Substitutions in a minibinder against a HigA family antitoxin

The surface examined here combines the N-terminal loop of the target with neighbouring helices and a short connecting loop. The target was a HigA family addiction module antitoxin from an uncultured Roseobacter sp., and the binder was an 84-residue helical minibinder. All structures and binding effects reported here were computed, not measured.

Target sequence: MIALANPRHPREILSVEFIDKMKLTSKSVADSVFLAEDDIESIIAGTIDFTADLALRLSAFFGTTPDFWTALQQSYDLSLVRGNDRLQAKLGRIVPTMAIDIQRSTPY

Starting binder sequence: SSPAARAAIEEARRELLEEFGDMVDPELFDSVFDLAGEIASPRAAELVREYAEAMKEYGQTPTSAQFYLSQLKEELEELREELQ

In silico complex, binder last:
């Protein structure tokens, strides 16, 4: 997974790049994916989490790959974490388990 | 412009056309790569590479391929304005 330079949250992409550009409404999308209109509006507003169930429904409706929306969510989440210098410093101190096992596996 | 960036952009253009040519609007595809070639900077080549990788992994339908291509175009347009 590659983090894009200017990550956009999948709820913004859904609203701007799909719903608005295709001249759809929250109601028509909700009806097509068997959800309530408030569910779509709440996800766009960010008051409800962007779940895997929602992601799969939207992928089916919009004709994208099944993991399209989850990939966008993952890319956004990773881009935020990669900009966190404190966390990056901690990650650099984590020893991979195979490096530990190699040390123990060759006790000469 | 950078000769290495131009070569990378041309390589990506050929690869994406072969894999996605039947999935995407040819006018959008051409406008994206014509713009990338006009800029031909290391940053433009990096953008093209990042979106090509995303398309190859997550863009294997017409709708998703079109999405990544349109987003790449927006990024390249912003880059061109920054360089002006």
């Amino acid at each position: 997974m590659i983090a894009l330079a200017n990550p956009r949250h999948p709820r913004e992409i859904l609203s701007v790049e799909f719903i608005d550009k295709m001249k759809l409404t929250s109601k028509s999308v909700a009806d097509s994916v068997f959800l309530a209109e408030d569910d779509i509006e709440s996800i766009i507003a960010g008051t409800i989490d962007f779940t895997a169930d929602l992601a799969l429904r939207l992928s089916a409706f919009f004709g994208t790959t099944p993991d399209f929306w989850t990939a966008l969510q993952q890319s956004y989440d990773l881009s935020l974490v990669r900009g966190n210098d404190r966390l990056q410093a901690k990650l650099g101190r984590i020893v991979p388990t195979m490096a530990i096992d190699i040390q123990r596996s060759t006790p000469y | 412009s950078s000769p290495a960036a131009r070569a990378a952009i041309e390589e990506a253009r050929r690869e994406l056309l072969e894999e996605f040519g039947d999935m995407v609007d040819p006018e959008l595809f051409d406008s994206v790569f014509d713009l990338a070639g006009e800029i031909a900077s290391p940053r433009a080549a990096e953008l093209v590479r990042e979106y090509a990788e995303a398309m190859k992994e997550y863009g294997q339908t017409p709708t998703s391929a079109q999405f990544y291509l349109s987003q790449l175009k927006e990024e390249l347009e912003e880059l061109r304005e920054e360089l002006q």

On the target, the surface took in Met1 to Asn6 and Arg8 in the N-terminal loop, Gly63 to Thr65 in the connecting loop, and the helical residues Ile13, Glu17, Phe18, Lys21, Phe62, Phe68 and Leu72. Every substitution was made in the binder. Each mutant was built on and compared with the template, meaning the best design up to that point. The first template was the starting binder, which could not be placed on the target with confidence.

1. Judged against the template, Tyr58→Phe + Glu75→Arg conferred diminished predicted binding. The pair removed a hydroxyl from helix 3 and reversed a charge in helix 4. Neither design had a reliable binding mode, so contacts could not explain the decline.

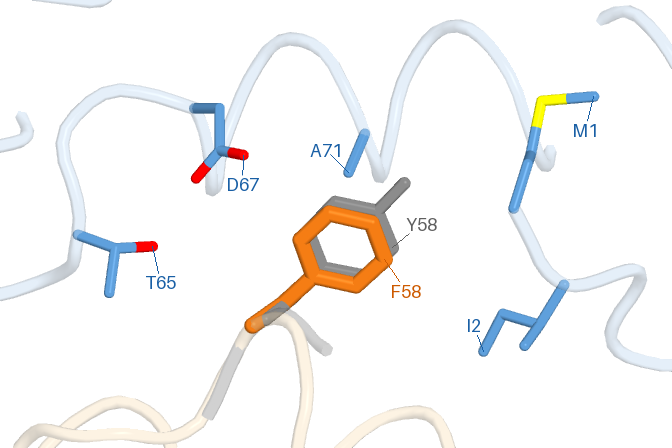
Binder Tyr58→Phe near target Met1, Ile2, Thr65, Asp67 and Ala71, with the old side chain in gray, the new one in orange and target residues in blue. Only one of the repeated predictions is pictured each time, with dashes for its possible hydrogen bonds; the text counts only contacts that most of the models share.

2. The predicted effect of Glu53→Ser + Ser64→Lys + Phe67→Gly + Glu75→Met on binding was negative. Glycine removed an aromatic ring from helix 4 and generally destabilizes helices, but the mutant's position on the target remained uncertain and no cause could be assigned.

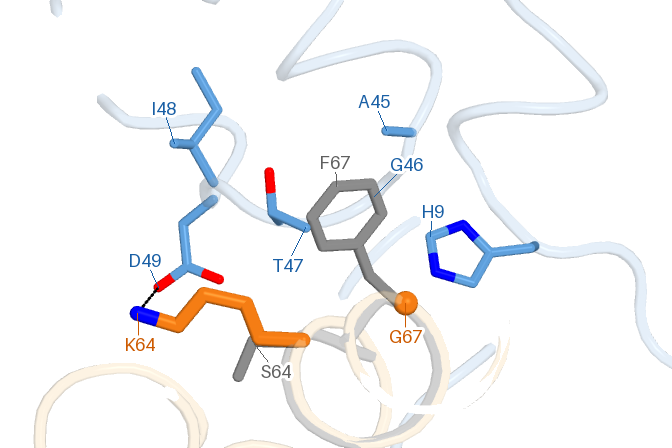
Binder Phe67→Gly + Ser64→Lys near target His9 and Ala45 to Asp49, with the template superimposed on the mutant's pose.

3. Tyr51→Phe + Tyr58→Phe + Phe67→Gln + Gln71→Gly rendered the binder less potent at binding the target in the prediction. Helix 3 lost its tyrosine hydroxyls, while helix 4 lost a ring and acquired a glycine. Again there was no dependable interface to interpret.

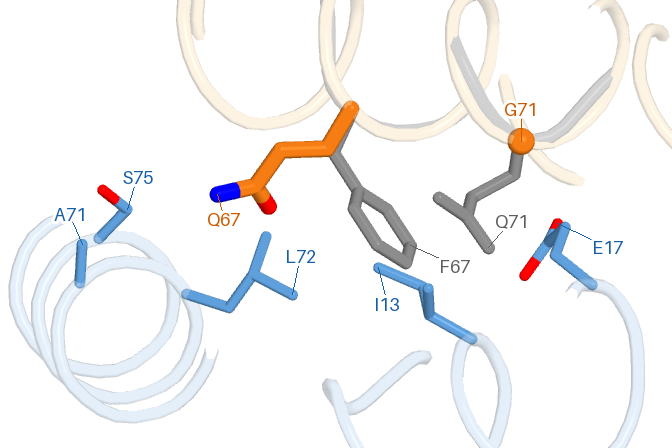
Binder Phe67→Gln + Gln71→Gly near target Ile13, Glu17, Ala71, Leu72 and Ser75, with the template superimposed on the mutant's pose.

4. Predicted affinity following Leu47→Ile + Glu53→Asp + Phe67→His + Glu75→Arg turned out lower. Histidine put a smaller, more polar ring at binder position 67, but the docking was still unresolved and offered no explanation. The starting binder remained the template.

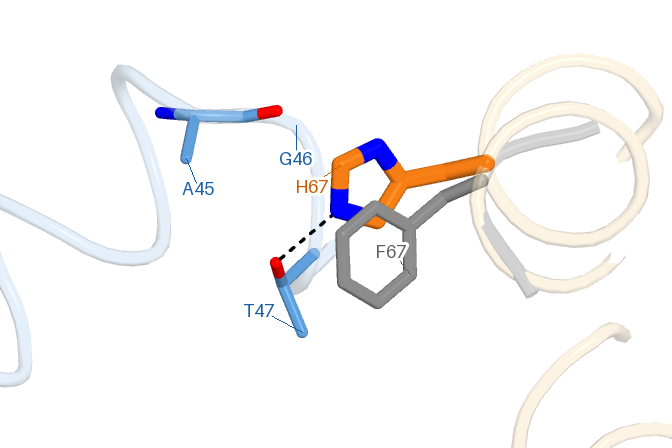
Binder Phe67→His near target Ala45, Gly46 and Thr47, with the template superimposed on the mutant's pose.

5. With Glu50→Tyr + Gln71→Asp + Glu74→Arg introduced, the predicted affinity of the binder rose, and a well-defined complex appeared. In helix 3, binder Tyr50 lay against target Ile2 and Leu4 and hydrogen-bonded to target Ser75. In helix 4, binder Asp71 formed a salt bridge with target Arg8. Binder Arg74 hydrogen-bonded to the backbone of target Asn6 and rested against target Arg8 despite their like charges, which the nearby aspartate may have offset. All three new residues engaged the N-terminal loop, so none could be credited alone. This mutant became the template.

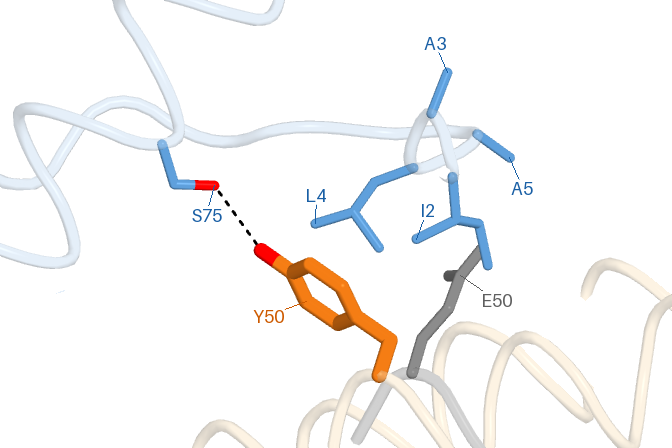
Binder Glu50→Tyr with target Ile2, Ala3, Leu4, Ala5 and Ser75.

6. Relative to that template, Phe29→Ile + Thr63→Pro conferred improved predicted binding. Binder position 29, in helix 2, made no persistent target contact in either form. Binder Thr63 had packed against target Phe18 and Thr64 and hydrogen-bonded to the backbone of target Phe62, whereas proline only grazed this region. Binder Tyr58 also lost a backbone hydrogen bond to target Thr65, so the contacts did not account for the gain. Proline may have stabilized the start of helix 4, a location it often suits. Both substitutions were carried forward.

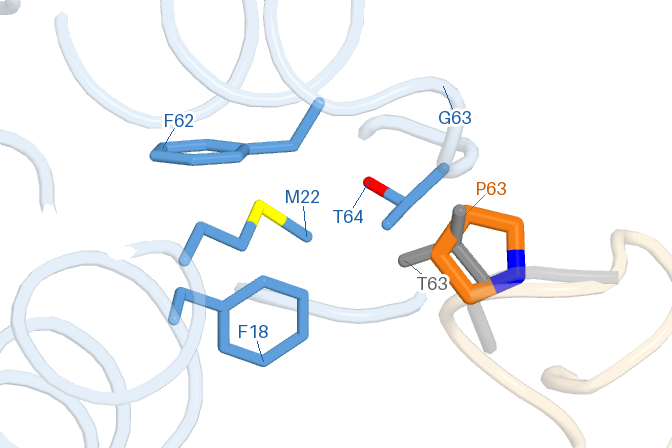
Binder Thr63→Pro with target Phe18, Met22, Phe62, Gly63 and Thr64.

7. The modelled effect of Tyr58→Phe + Phe67→Lys on binding was strongly negative, and the complex was no longer reliably defined. In the template, binder Tyr58 lay against target Asp67 and Ala71, and binder Phe67 sat among target Ile13, Glu17, Phe18, Phe68 and Leu72. A charged, flexible lysine would be a poor replacement in this mostly hydrophobic pocket, even with a glutamate nearby. That was the likelier cause, although it was not tested alone.

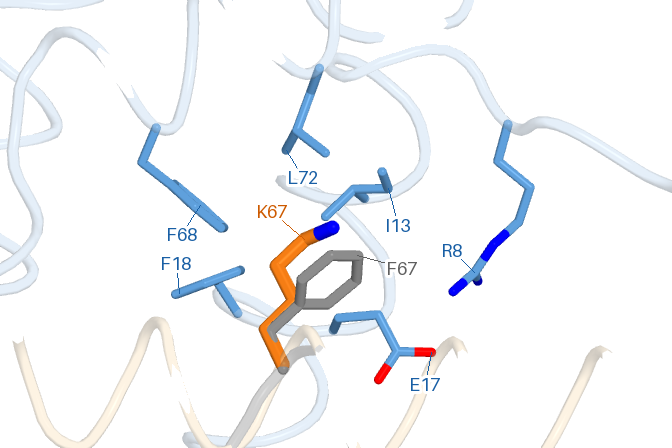
Binder Phe67→Lys with target Arg8, Ile13, Glu17, Phe18, Phe68 and Leu72, the mutant being superimposed on the template's pose.

8. Ala54→Val + Gly59→Ala + Ser64→Gln + Tyr68→Phe was predicted to render the binder more potent at binding the target. Binder Ser64 had touched only target Phe68. The longer glutamine kept that contact, reached target Thr64, and hydrogen-bonded to both the backbone and side chain of target Thr65. At binder position 68, the ring shifted from target Phe68 to target Ile2 and Leu4, nonpolar partners suited to phenylalanine. Binder Val54 brushed target Ala3, and binder Ala59 made no lasting contact.

Binder Tyr50 and Tyr51 also gained hydrogen bonds to the backbone of target Ala3 and Ala5, respectively, while binder Tyr58 left target Asp67 and Ala71 and binder Glu78 lost its bond to target Asn6. A better grip on both target loops plausibly outweighed these losses. All four substitutions entered the template.

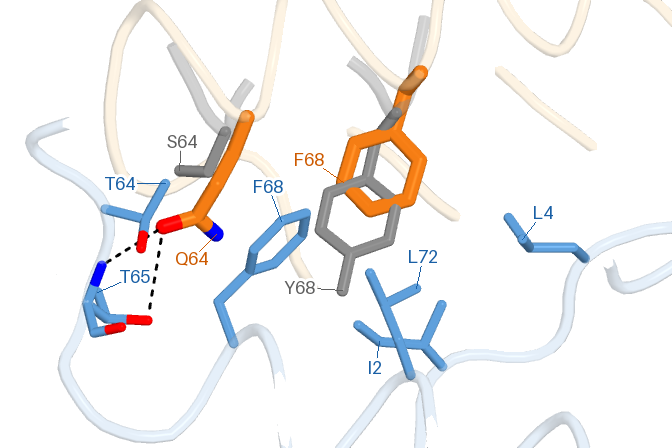
Binder Ser64→Gln + Tyr68→Phe with target Ile2, Leu4, Thr64, Thr65, Phe68 and Leu72.

9. Computed affinity following Gln60→Ser + Pro63→Trp turned out much lower. In the loop before helix 4, binder Gln60 had packed against target Thr65, which the shorter serine scarcely reached. Binder Trp63 extended to target Met22 in place of proline's light contacts around target Gly63. Binder Tyr51 lost its hold on target Ala5, and binder Thr61 left target Thr64. New packing on target Leu4 and Phe68 did not compensate, and the bulky indole may have shifted the binder.

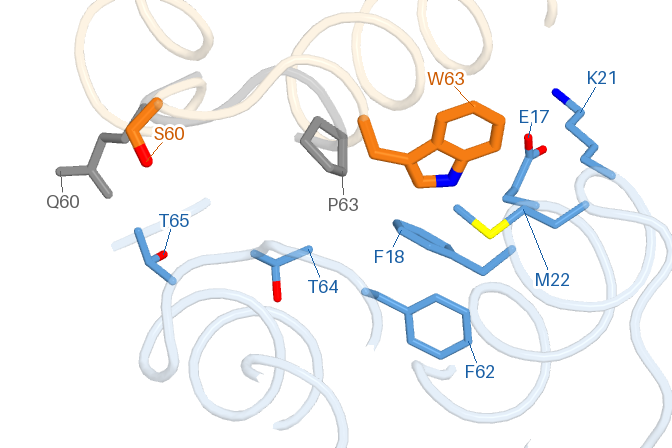
Binder Pro63→Trp + Gln60→Ser with target Phe18, Lys21, Met22, Phe62, Thr64 and Thr65.

10. With Leu47→Tyr + Tyr50→Phe + Gln60→Met introduced, predicted affinity fell sharply and no trustworthy complex was obtained. Binder Tyr50 had packed against target Ala3 and hydrogen-bonded to its backbone, and phenylalanine lacks the hydroxyl for such a bond. A larger residue at binder position 47, which had just reached target Ala5, or the loss of the glutamine beside target Thr65 could also have contributed.

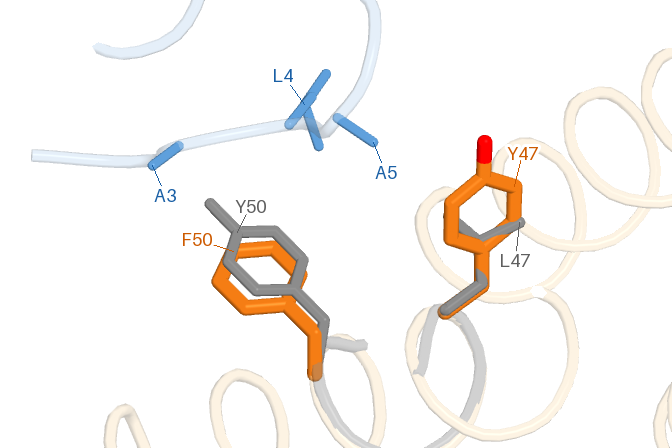
Binder Tyr50→Phe + Leu47→Tyr with target Ala3, Leu4 and Ala5, the mutant being superimposed on the template's pose.

11. Compared with the template, Leu47→Phe + Gln60→Val + Phe68→Tyr + Arg74→Met conferred greatly diminished predicted binding. Binder Phe47 packed more fully on target Ala5, and binder Tyr68 still met target Ile2 and Leu4, though it brought a hydroxyl to a nonpolar site. Binder Met74 stayed against target Arg8 but lost the hydrogen bond to the backbone of target Asn6. Binder Val60 largely withdrew from target Thr65, and binder Thr61 lost its bond to the backbone of target Gly63. Added nonpolar contact apparently could not replace these bonds.

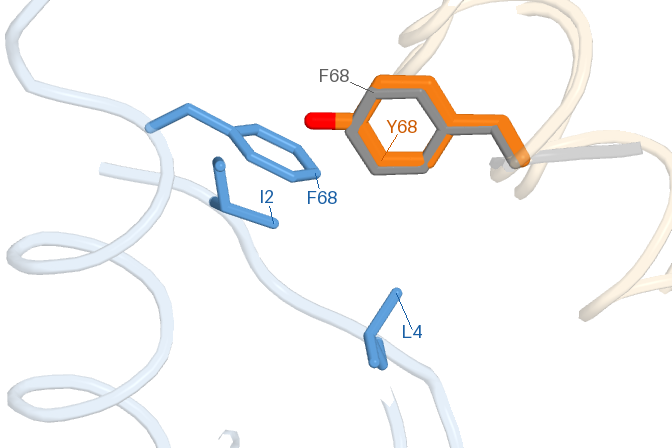
Binder Phe68→Tyr with target Ile2, Leu4 and Phe68.

12. The predicted effect of Pro63→Arg + Arg74→Tyr on binding was markedly negative. Binder Arg63 made fuller contact than proline, packing against target Phe18, Met22 and Thr64 and hydrogen-bonding to the backbone of target Phe62. Binder Tyr74 retained contact with target Arg8 and removed the like-charge pairing, but did not bond to target Asn6. That bond and the proline may have mattered more than the extra packing or the relief of repulsion.

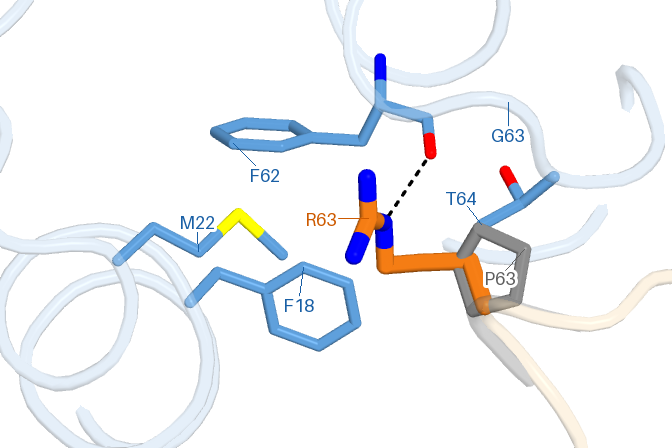
Binder Pro63→Arg with target Phe18, Met22, Phe62, Gly63 and Thr64.

13. Phe67→Tyr + Ser70→Val rendered the binder far less potent in the modelled complex. Binder Tyr67 kept contact with target Leu4, Ile13 and Phe68 but lost target Glu17, Phe18 and Leu72, suggesting that the pocket accommodated a hydroxyl poorly. One helical turn away, binder Ser70 had hydrogen-bonded to target Glu17 and Lys21, which the valine side chain could not do. Binder Tyr51 and Glu75 also lost contact with target Ala5. Either substitution could have driven the decline.

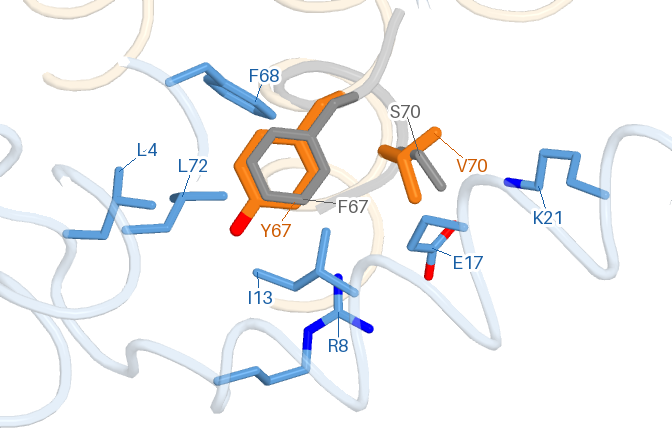
Binder Phe67→Tyr + Ser70→Val with target Leu4, Ile13, Glu17, Lys21, Phe68 and Leu72.

14. Predicted affinity following Leu47→Val + Tyr51→Asp + Gln64→Phe + Arg74→Glu turned out far lower, leaving the binding mode uncertain. Beyond shortening binder Leu47 beside target Ala5, the mutant replaced binder Tyr51, Gln64 and Arg74, which had hydrogen-bonded to the backbone of target Ala5, Thr65 and Asn6, respectively. Glutamate might have paired with target Arg8, but neither it nor the other replacements could readily donate a side-chain hydrogen bond.

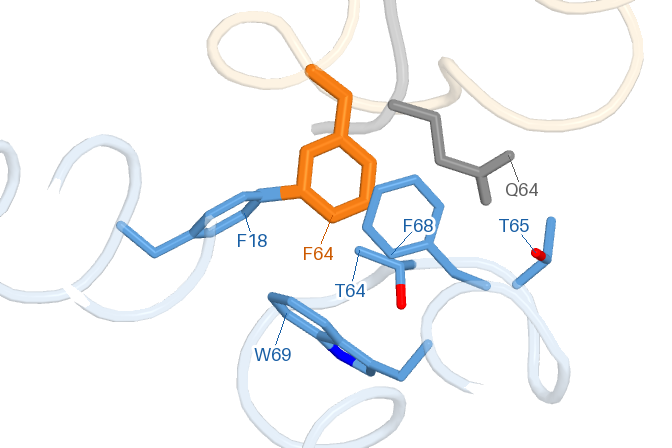
Binder Gln64→Phe with target Phe18, Thr64, Thr65, Phe68 and Trp69.

15. With Tyr50→Leu + Tyr58→Met + Pro63→Tyr + Glu75→Ser introduced, the expected affinity fell steeply, and the binder could not be placed with confidence. In the template, binder Tyr50, Tyr58 and Glu75 had hydrogen-bonded to the backbone of target Ala3, Met1 and Asn6, respectively. Binder Tyr58 had also packed on target Met1 and Ile2, and binder Glu75 on target Ala5 and Asn6. The mutant thus altered much of the face holding the N-terminal loop, as well as the proline, and the effects could not be separated.

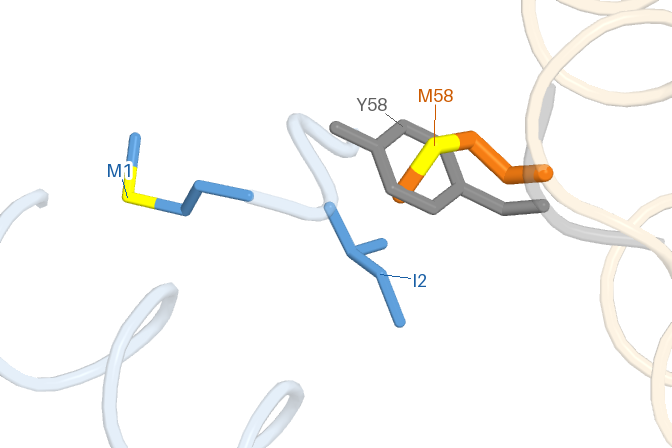
Binder Tyr58→Met with target Met1 and Ile2, the mutant being superimposed on the template's pose.

16. Judged against the template, Ser2→Asp + Tyr58→Ser conferred improved predicted binding. Binder position 2 had no stable target contact before or after. Binder Ser58 gave up the tyrosine's hydrogen bond to target Met1 and only skimmed target Met1 and Ile2, while binder Asp71 gained packing against target Leu4. The tyrosine was therefore dispensable here. A smaller residue may have let the N-terminal loop settle differently, though the contacts explained the gain only weakly. Both substitutions were carried forward.

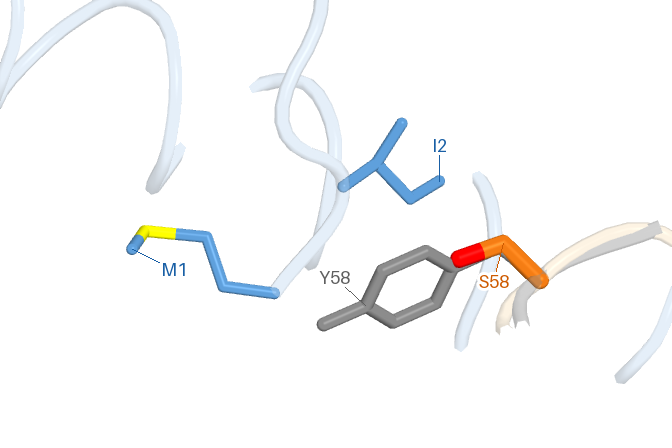
Binder Tyr58→Ser with target Met1 and Ile2.

17. The predicted effect of Ser58→Asp + Gln64→Glu on binding was essentially neutral. Binder Asp58 packed against target Ile2, which serine had only skimmed. Binder Glu64 reproduced glutamine's packing on target Thr64 and Phe68 and its hydrogen bonds to target Thr65, suggesting that length and hydrogen-bond acceptance mattered more than charge. Binder Thr61 lost its bond to the backbone of target Gly63. The template was retained.

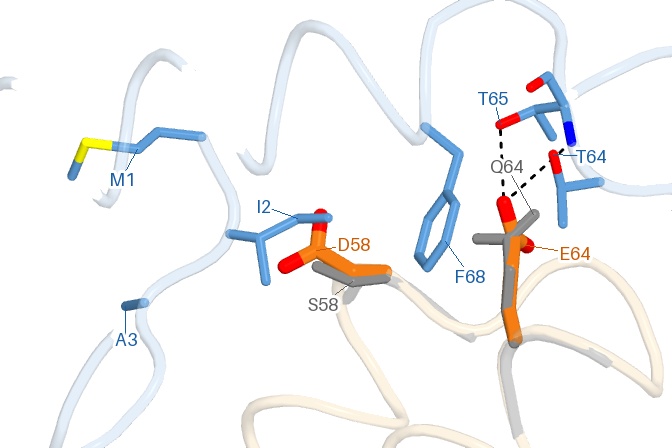
Binder Gln64→Glu + Ser58→Asp with target Met1, Ile2, Ala3, Thr64, Thr65 and Phe68.

18. Gln60→Asn + Pro63→Gly + Ser70→Leu + Asp71→Glu was predicted to render the binder much less potent. Binder Asn60 hardly reached target Thr65, binder Gly63 lost the proline's packing on target Gly63, and binder Leu70 forfeited the hydrogen bond to target Glu17. Binder Glu71 kept the salt bridge with target Arg8, but its longer side chain brought negative charge close to target Glu17. Despite some new packing elsewhere, binder Phe67 lost target Leu72, binder Phe68 lost target Ile2, and binder Arg74 lost its bond to target Asn6. Helix 4 appeared to sit less well overall.

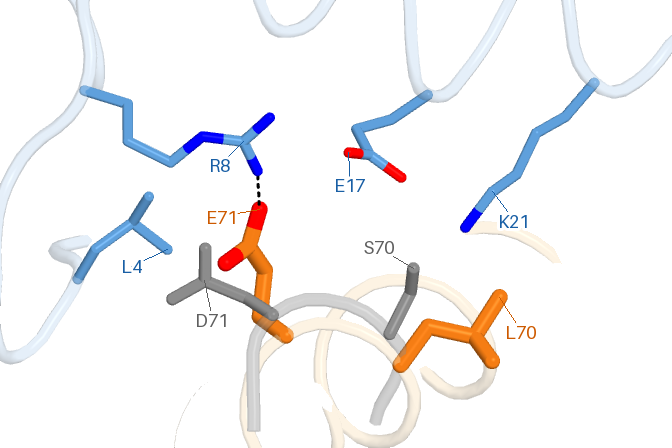
Binder Asp71→Glu + Ser70→Leu with target Leu4, Arg8, Glu17 and Lys21.

19. Computed affinity following Val54→Arg + Asp71→Val turned out far lower, with no credible placement of the binder. Binder Asp71 had packed on target Leu4 and paired with target Arg8. Valine could not form that salt bridge and probably left binder Arg74 facing target Arg8 without a compensating charge. A long cationic side chain at binder position 54, where valine had brushed target Ala3, may have added crowding.

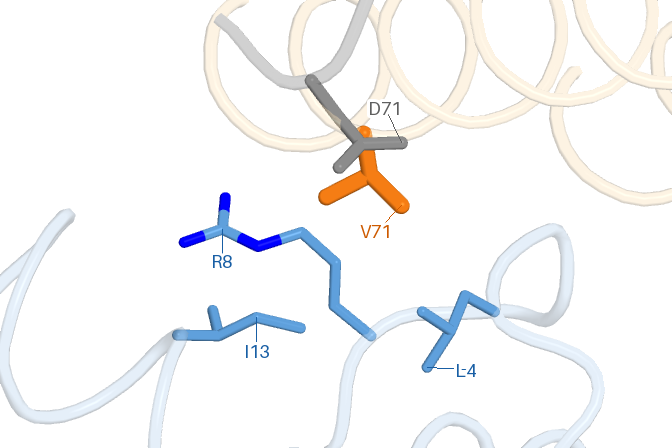
Binder Asp71→Val with target Leu4, Arg8 and Ile13.

Mutant 16 was the best design overall, with a confidently modelled interface and far better predicted binding than the starting binder. It carried Ser2→Asp + Phe29→Ile + Glu50→Tyr + Ala54→Val + Tyr58→Ser + Gly59→Ala + Thr63→Pro + Ser64→Gln + Tyr68→Phe + Gln71→Asp + Glu74→Arg.

Final binder sequence: SDPAARAAIEEARRELLEEFGDMVDPELIDSVFDLAGEIASPRAAELVRYYAEVMKESAQTPPQAQFFLSDLKRELEELREELQ

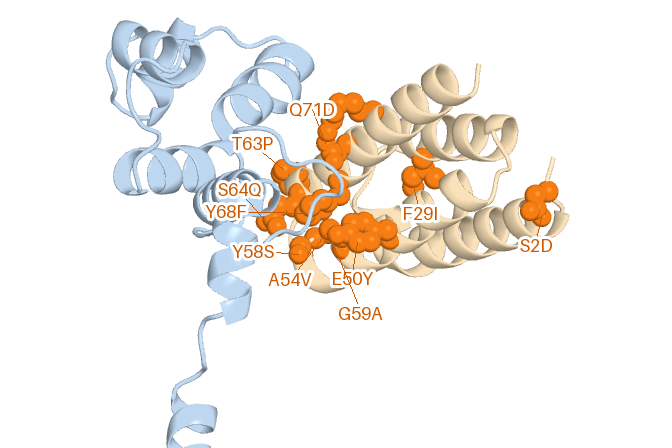
The whole final complex, with the target in pale blue, the binder in pale orange and side chains that differ from the start as orange spheres.

Because every mutant combined substitutions, the preferences of individual positions remained inferences. The predictions favored a nonpolar aromatic center, with binder Phe67 among target Leu4, Ile13, Glu17, Phe18, Phe68 and Leu72, and binder Phe68 against target Ile2 and Leu4. Along the target's N-terminal loop, they favored hydrogen-bonding side chains: binder Tyr50 and Tyr51 for the backbone of target Ala3 and Ala5, and binder Arg74 and Glu75 for target Asn6. A short acid at binder position 71 suited target Arg8, and a serine at binder position 70 suited target Glu17. Against the target's Gly63 to Thr65 loop, the favored binder residues were Gln60, Thr61, Pro63 and either glutamine or glutamate at position 64. Binder position 58 accepted a small polar residue.

The predictions disfavored mutants that replaced binder Phe67, even with tyrosine, that put bulky residues or glycine in place of binder Pro63, that shortened binder Gln60, or that exchanged the polar residues at binder positions 50, 64, 70, 71 and 74 for purely nonpolar ones. Overall, they favored a snug hydrophobic center bordered by hydrogen bonds to the target's loop backbone, rather than additional contact for its own sake.